# Substitutions in a nanobody directed at Acidilobus acylphosphatase

The target was acylphosphatase from Acidilobus, a small enzyme that hydrolyzes acyl phosphates. Its site comprised a helix and the neighboring strands, where charged side chains surround several hydrophobic ones.

Target sequence: MRPYSLSWVREVPEACKRIRVTGVVQGVGFRAYVRRHATMLGLTGYAKNMPDGSVEIVAQGQEKSIEELLQQLRESHFDIDNIEVEDLTGCNYAHFTTM

Starting nanobody (VHH) sequence: QVQLQESGGGLVQPGGSLRLSCAASGFTINDASMSWVRQAPGEGREWVSSILAKSSLTFYAKSVKGRFTIARDNVKNTLYLLMDSLKSDDTAVYYCAKAKGLLIKGAISWGQGTQVTVSS

Computed backbone of the complex, before any changes:
């Protein structure tokens, strides 16, 4: 019995984006909100408090899911000043965590 | 040096369509997050739509989602707002804005605006 090493691999368009959120976003439950919503959208990555008071989010998954996360952040109750986004390469996150 | 010039507004009947343009000079439009914002008579400014720098990601206010489309033409250095199924509530002066992201608070530059009037 030979192993079948060439299985069909379904190509899934995935994106990875770094999202920087400024405002009153540390110490207010924001990272937990992000983790909860990102997890429900099937995204992996992290949300991390940065020394300058901002939160860095890395979100890996379907581009449409990342778009929905960004819309949810904009519509949230948090006092957000701005949301900046850039593309990343080489992401390999298994789960969405907080830091 | 940054300049934004809106055009394409006008008078249209309910259910009609318009395309707004925002010609940008002094910067490469793909390098900035761009937004459309509107202001109805006697009201504050209302965010309408954004497109992120160097990205195909677009965002819409709930009131216009499904009817309006934001688009960027990097060859012409121009931002568009395609407006379909217009309603009287869409009557406003429409402004193009260069911003630091999704939120108006970070707007760096504004255009002069173009009037859209939807009436029978």
């Amino acid at each position: 019995m030979r192993p079948y090493s060439l299985s069909w691999v379904r190509e899934v368009p995935e994106a990875c984006k770094r999202i920087r959120v400024t405002g009153v976003v540390q110490g207010v439950g924001f990272r937990a909100y992000v983790r909860r919503h990102a997890t429900m959208l099937g995204l992996t990555g992290y949300a991390k408090n940065m020394p300058d008071g901002s939160v860095e989010i890395v979100a890996q998954g379907q581009e449409k899911s990342i778009e929905e996360l960004l819309q949810q952040l904009r519509e949230s109750h948090f006092d957000i000043d701005n949301i900046e986004v850039e593309d990343l390469t080489g992401c390999n996150y298994a789960h969405f965590t907080t830091m | 040096q940054v300049q934004l010039q809106e055009s394409g507004g006008g008078l249209v009947q309910p259910g009609g369509s318009l395309r707004l343009s925002c010609a940008a000079s002094g910067f490469t439009i793909n390098d900035a997050s761009m937004s459309w914002v509107r202001q109805a008579p006697g009201e504050g400014r209302e965010w309408v739509s954004s497109i992120l720098a160097k990205s195909s990601l677009t965002f819409y206010a709930k009131s216009v989602k499904g009817r309006f489309t934001i688009a960027r033409d990097n060859v012409k250095n121009t931002l568009y707002l395609l407006m379909d199924s217009l309603k009287s509530d869409d009557t406003a002066v429409y402004y193009c804005a260069k911003a630091k992201g999704l939120l108006i608070k970070g707007a760096i530059s504004w255009g002069q605006g173009t009037q859209v009037t939807v009436s029978s």

Initially, the binder's CDR2 lay against the target helix from Glu63 to Gln71, while CDR3 paired with the strand backbone at Ile83. Numbering is sequential along each chain and follows no antibody scheme. All structures and effects on binding were computed, and none was tested experimentally. Each step was compared with the parent sequence, the best design up to that point.

## Step 1: F59L

F59L, in CDR2, was predicted to boost binding and was carried forward. Phenylalanine had rested against target Glu67, Leu70 and Gln71, whereas leucine met Leu70 and Arg74. Binder Leu102 also reached Leu70, and binder Lys105 packed against target Asp81, suggesting that the smaller side chain let the surfaces settle together.

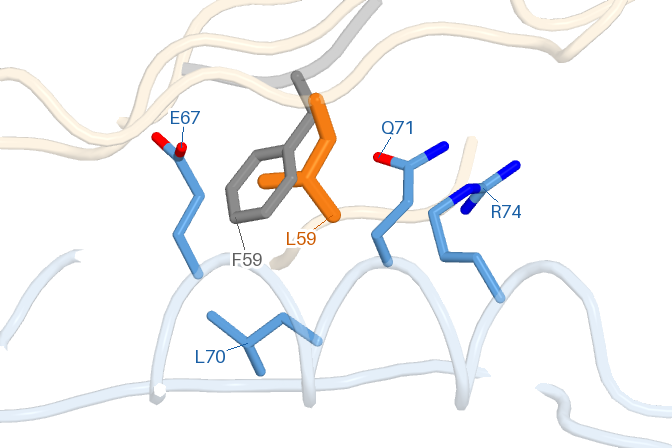
F59L beside target Glu67, Leu70, Gln71 and Arg74, with the old side chain gray, the new one orange and target residues blue. Dashes in these pictures mark polar contacts in a single prediction; the text goes by what most predictions agree on, which may be fewer bonds.

## Step 2: L59H

The calculation strongly disfavored L59H. Leucine had contacted target Leu70 and Arg74, but the histidine variant could not be placed reliably. A polar ring is probably a poor partner for Leu70.

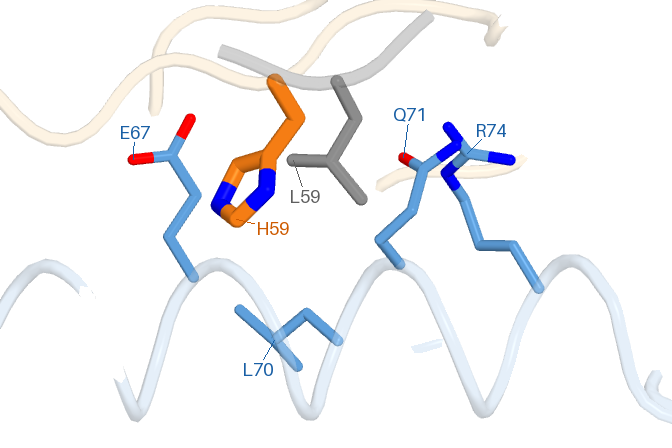
L59H with target Glu67, Leu70, Gln71 and Arg74.

## Step 3: L59S

The predicted effect of L59S was strongly negative. No dependable binding arrangement emerged, perhaps because serine is too short and polar to cover target Leu70 as leucine had.

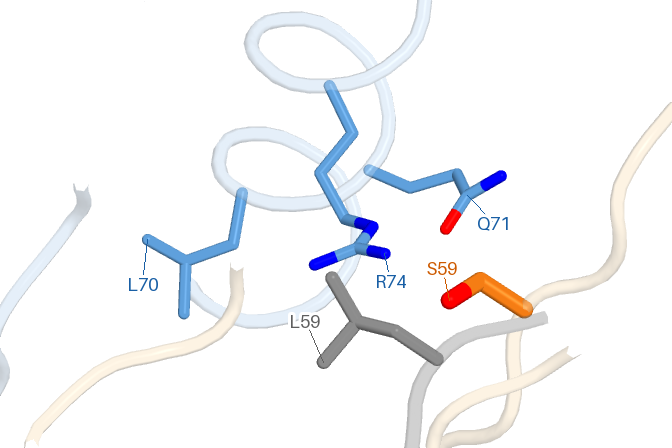
L59S with target Leu70, Gln71 and Arg74.

## Step 4: L59W

L59W was predicted to diminish binding greatly, and Leu59 remained. The binder's position again became uncertain. Together with the phenylalanine result, this suggested that size and shape mattered beside target Leu70 as well as hydrophobicity.

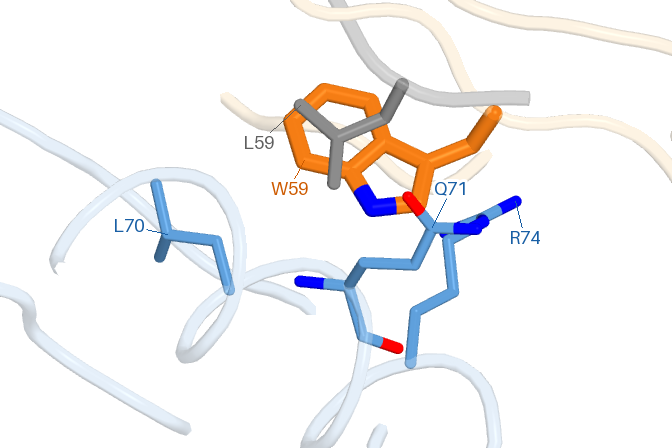
L59W with target Leu70, Gln71 and Arg74.

## Step 5: L57M/L103T

L57M/L103T was favored by the calculation and became the parent sequence. In CDR2, Met57 kept leucine's contacts with target Glu63 and Glu67 and extended to Lys17 and Ile66. In CDR3, Thr103 gave up target Ile80 but formed hydrogen bonds to Asn82 and the Asp81 backbone, while binder Leu102 left Leu70. Either methionine's reach or the new hydrogen bonds could have supplied the gain.

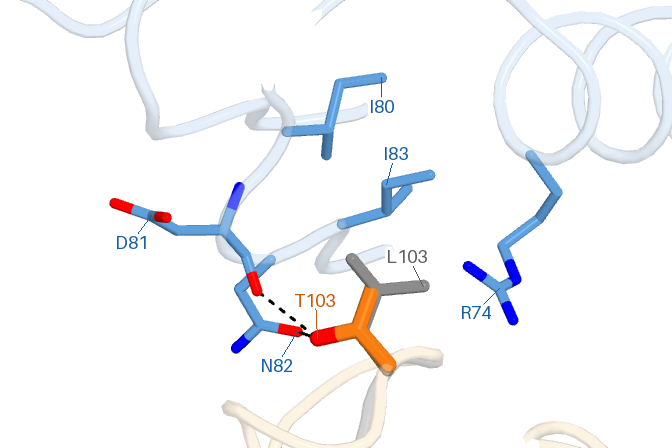
L103T with target Arg74 and Ile80 to Ile83.

## Step 6: L59F/T103N

L59F/T103N had a negative predicted effect and was dropped. Binder Leu59, by then against target Leu70 and Gln71, gave way to a ring against Glu67 and Leu70. Asn103 made only a backbone hydrogen bond to target Asn82, losing threonine's packing and its bond to Asp81. Both substitutions may have contributed.

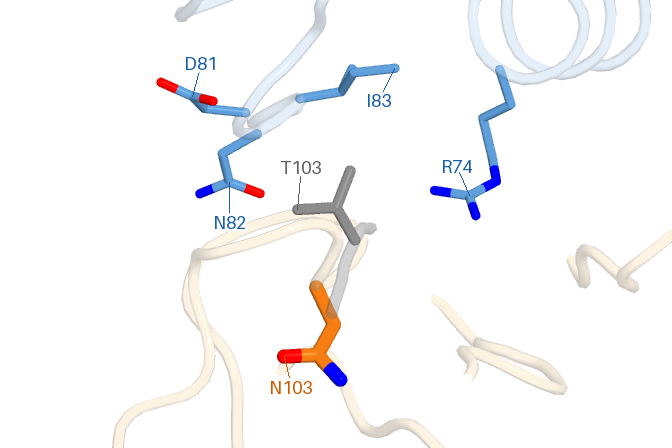
T103N with target Arg74, Asp81, Asn82 and Ile83.

## Step 7: T58P

T58P, in CDR2, was strongly disfavored by the calculation. The threonine backbone had hydrogen-bonded to target Glu67, whereas proline only grazed Gln71. The binder shifted, separating its Met57 from target Lys17 and Ile66 and breaking the bond from its Lys100 to target Asn82. Proline's missing amide hydrogen and rigid ring were plausible causes.

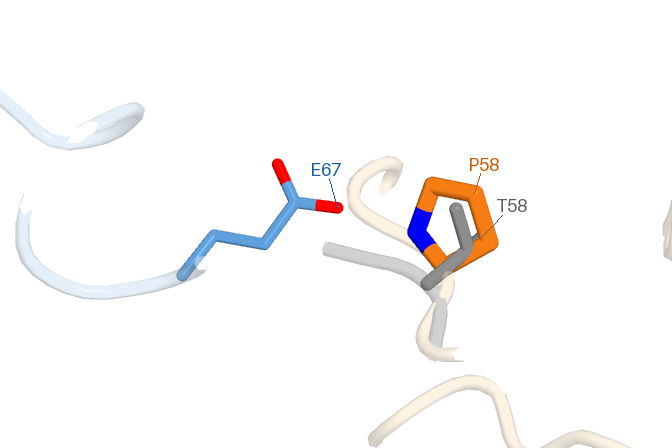
T58P with target Glu67.

## Step 8: S33T

The predicted effect of S33T, in CDR1, was positive, and the substitution was kept. Neither residue touched the target consistently, although binder Leu102 regained target Leu70. The benefit was presumably indirect.

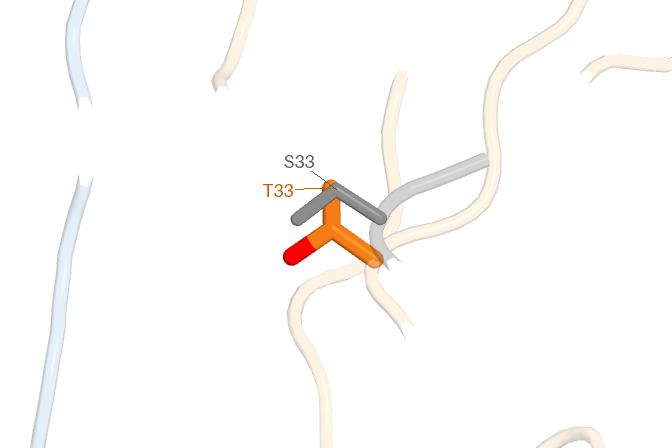
S33T, with no target residue near enough to be drawn.

## Step 9: T58K

T58K left predicted binding essentially unchanged, so Thr58 stayed. Lysine preserved the backbone hydrogen bond to target Glu67, suggesting that this position worked mainly through its main chain.

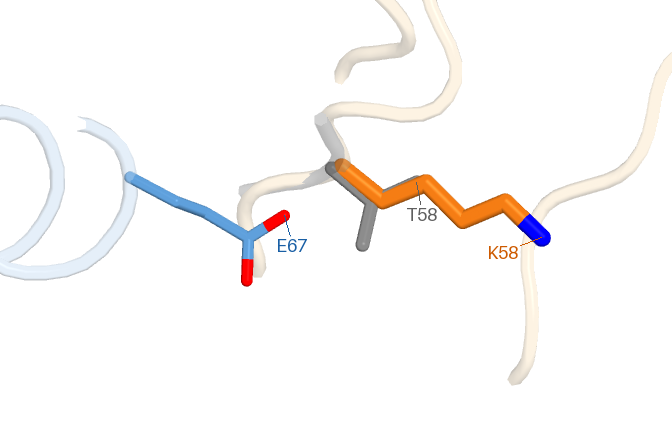
T58K with target Glu67.

## Step 10: M57L/T103V

M57L/T103V was predicted to diminish binding sharply. Of methionine's target partners, Leu57 retained only Glu63. Val103, lacking threonine's hydroxyl, made just a backbone hydrogen bond to target Asn82. Binder Ile104 gained contacts with target Arg74, Ile80 and Asp81, but these apparently did not offset the losses, which extended to binder Leu102 and Lys105.

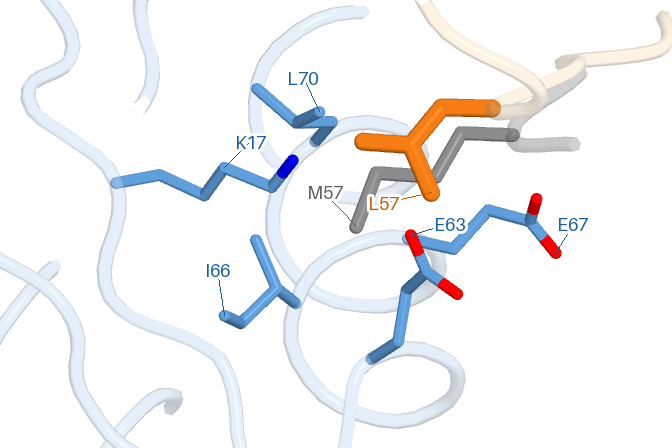
M57L with target Lys17, Glu63, Ile66, Glu67 and Leu70.

## Step 11: M57K/K100H

The calculation strongly disfavored M57K/K100H and gave no reliable complex. In the parent sequence, Met57 had lain along the target helix, and CDR3 Lys100 had contacted target Asn82 and Glu84. Placing a charge near target Ile66, or removing one near Glu84, may have been responsible.

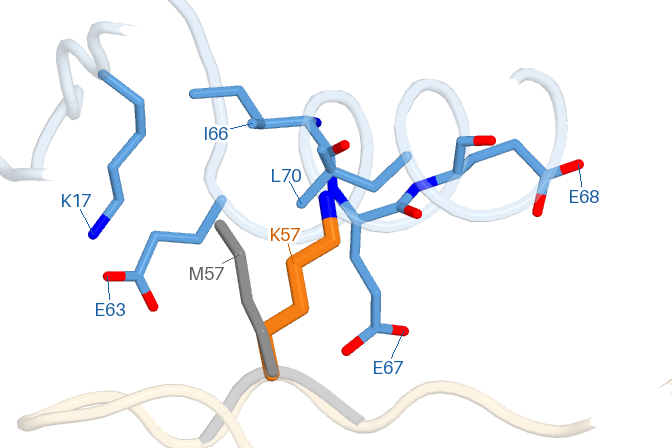
M57K laid onto the parent's pose, with target Lys17, Glu63, Ile66, Glu67, Glu68 and Leu70.

## Step 12: A99M/T103F

A99M/T103F, both in CDR3, was predicted to boost binding and became the parent sequence. Phe103 lost threonine's hydrogen bond to target Asp81 but spread across Arg74 and Ile80 to Ile83, with its backbone bonded to Asn82. Binder Met57 replaced Leu102 against target Leu70. Broader packing was a plausible explanation, although Met99, which like alanine had no persistent target contact, may have helped indirectly.

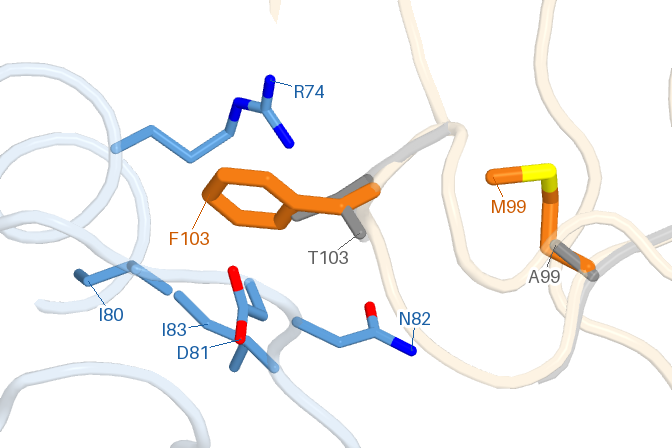
A99M/T103F with target Arg74 and Ile80 to Ile83.

## Step 13: S55I

For S55I, in CDR2, the predicted effect was strongly negative. Serine had only brushed target Lys17 and Glu63, and isoleucine was similarly peripheral to Lys17 and Asp87. However, binder Ser56 lost its hydrogen bond to target Glu63, and binder Met57 lost Lys17 and Leu70. The branched side chain may have disturbed the loop.

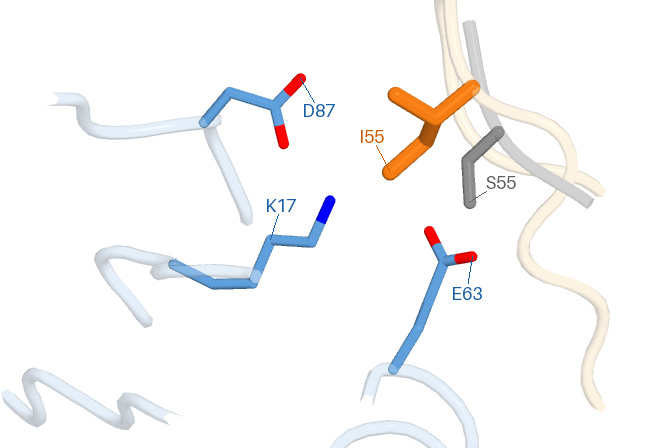
S55I with target Lys17, Glu63 and Asp87.

## Step 14: L59F/M99H

L59F/M99H was heavily disfavored by the calculation. Phe59 again exchanged target Gln71 for Glu67, while position 99 still made no lasting contact. Binder Ser56 and Lys100 lost their hydrogen bonds to the target, and Met57 left target Leu70. The penalty could not be assigned to either substitution alone.

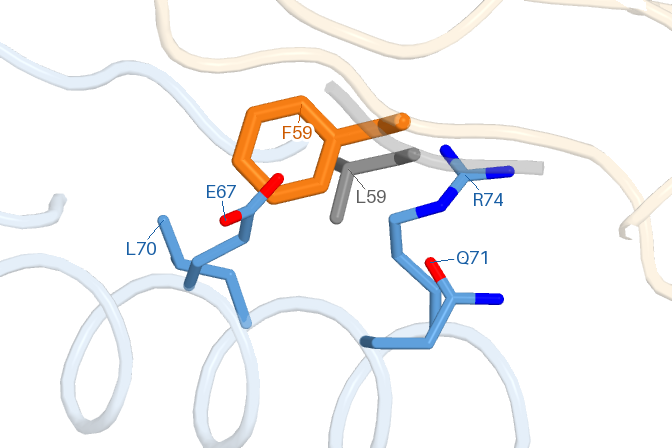
L59F with target Glu67, Leu70, Gln71 and Arg74.

## Step 15: M57R

M57R was predicted to diminish binding greatly. Although target Glu63 and Glu67 offered opposite charges, no well-defined complex was obtained. Methionine had also touched target Ile66, Leu70 and Lys17, a partly hydrophobic, partly positive setting that probably suits arginine poorly.

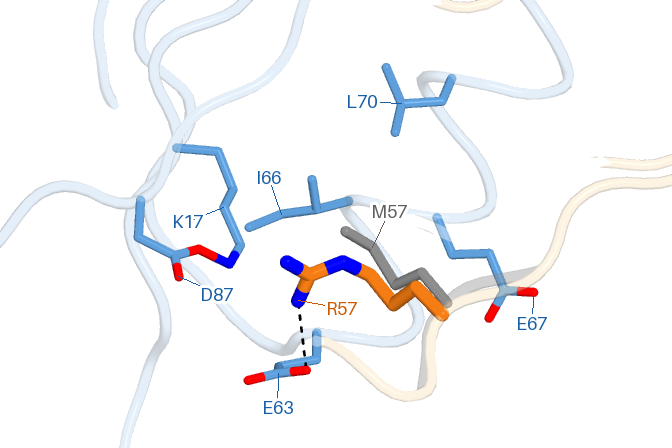
M57R with target Lys17, Glu63, Ile66, Glu67, Leu70 and Asp87.

## Step 16: G101V

G101V, in CDR3, had a large negative predicted effect. Glycine had only skimmed target Asn82, Ile83 and Glu84, yet valine left the binder without a convincing placement. The loop may need glycine's small size or backbone freedom to approach the strand.

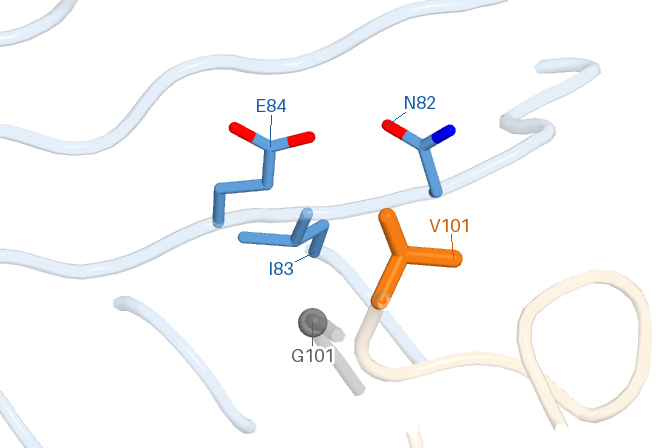
G101V with target Asn82, Ile83 and Glu84.

## Step 17: F103L

The calculation disfavored F103L, and Phe103 was retained. Leucine kept most of the ring's contacts but lost target Ile83. Among other rearrangements, binder Met57 lost target Lys17 and Leu70, while binder Leu102 regained Leu70. This single substitution supported a contribution from the ring's broader surface.

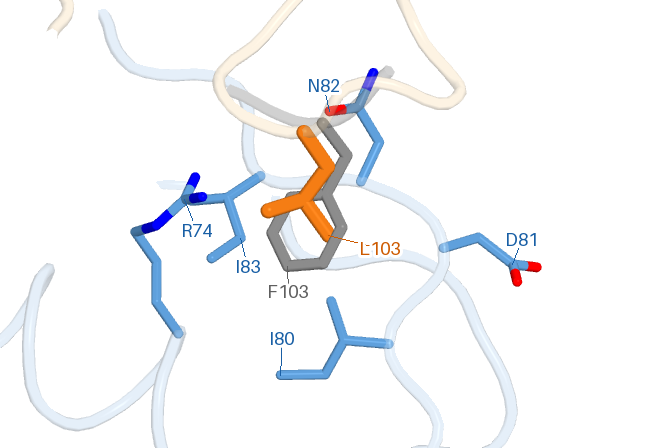
F103L with target Arg74 and Ile80 to Ile83.

## The resulting design: S33T/L57M/F59L/A99M/L103F

The best design arose in step 12. It was strongly favored over the starting nanobody by the calculation, and its interface was modeled with confidence.

Final sequence: QVQLQESGGGLVQPGGSLRLSCAASGFTINDATMSWVRQAPGEGREWVSSILAKSSMTLYAKSVKGRFTIARDNVKNTLYLLMDSLKSDDTAVYYCAKMKGLFIKGAISWGQGTQVTVSS

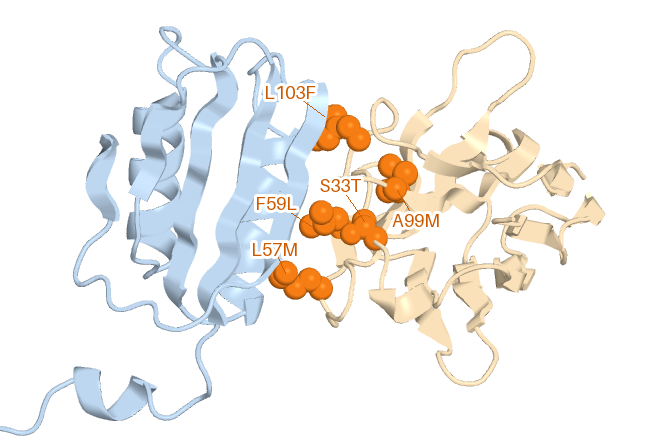
The whole final complex, with the target pale blue, the binder pale orange and side chains that differ from the start as orange spheres.

Against the target helix, the predictions favored nonpolar side chains of moderate size: a flexible methionine at binder position 57, reaching target Ile66 and Leu70, and leucine at 59, against Leu70 and Gln71. Hydrogen bonds from binder Ser56 and the backbones of Thr58 and Tyr60 engaged target Glu63, Glu67 and Gln71, respectively. Binder Trp47 and Leu52 added packing against target Arg74 and Val85.

Along the strand, the favored design paired the backbone of binder Leu102 with target Ile83, laid Phe103 across the adjacent residues and formed a salt bridge from Lys105 to target Asp81. Away from direct contact, threonine was preferred to serine at 33, while the contribution of Met99 was never isolated.

The predictions argued against aromatic or small polar residues at binder position 59, positive charge at 57, proline at 58, and branched hydrophobic replacements for Ser55 and Gly101, two small residues that mattered despite scarcely touching the target.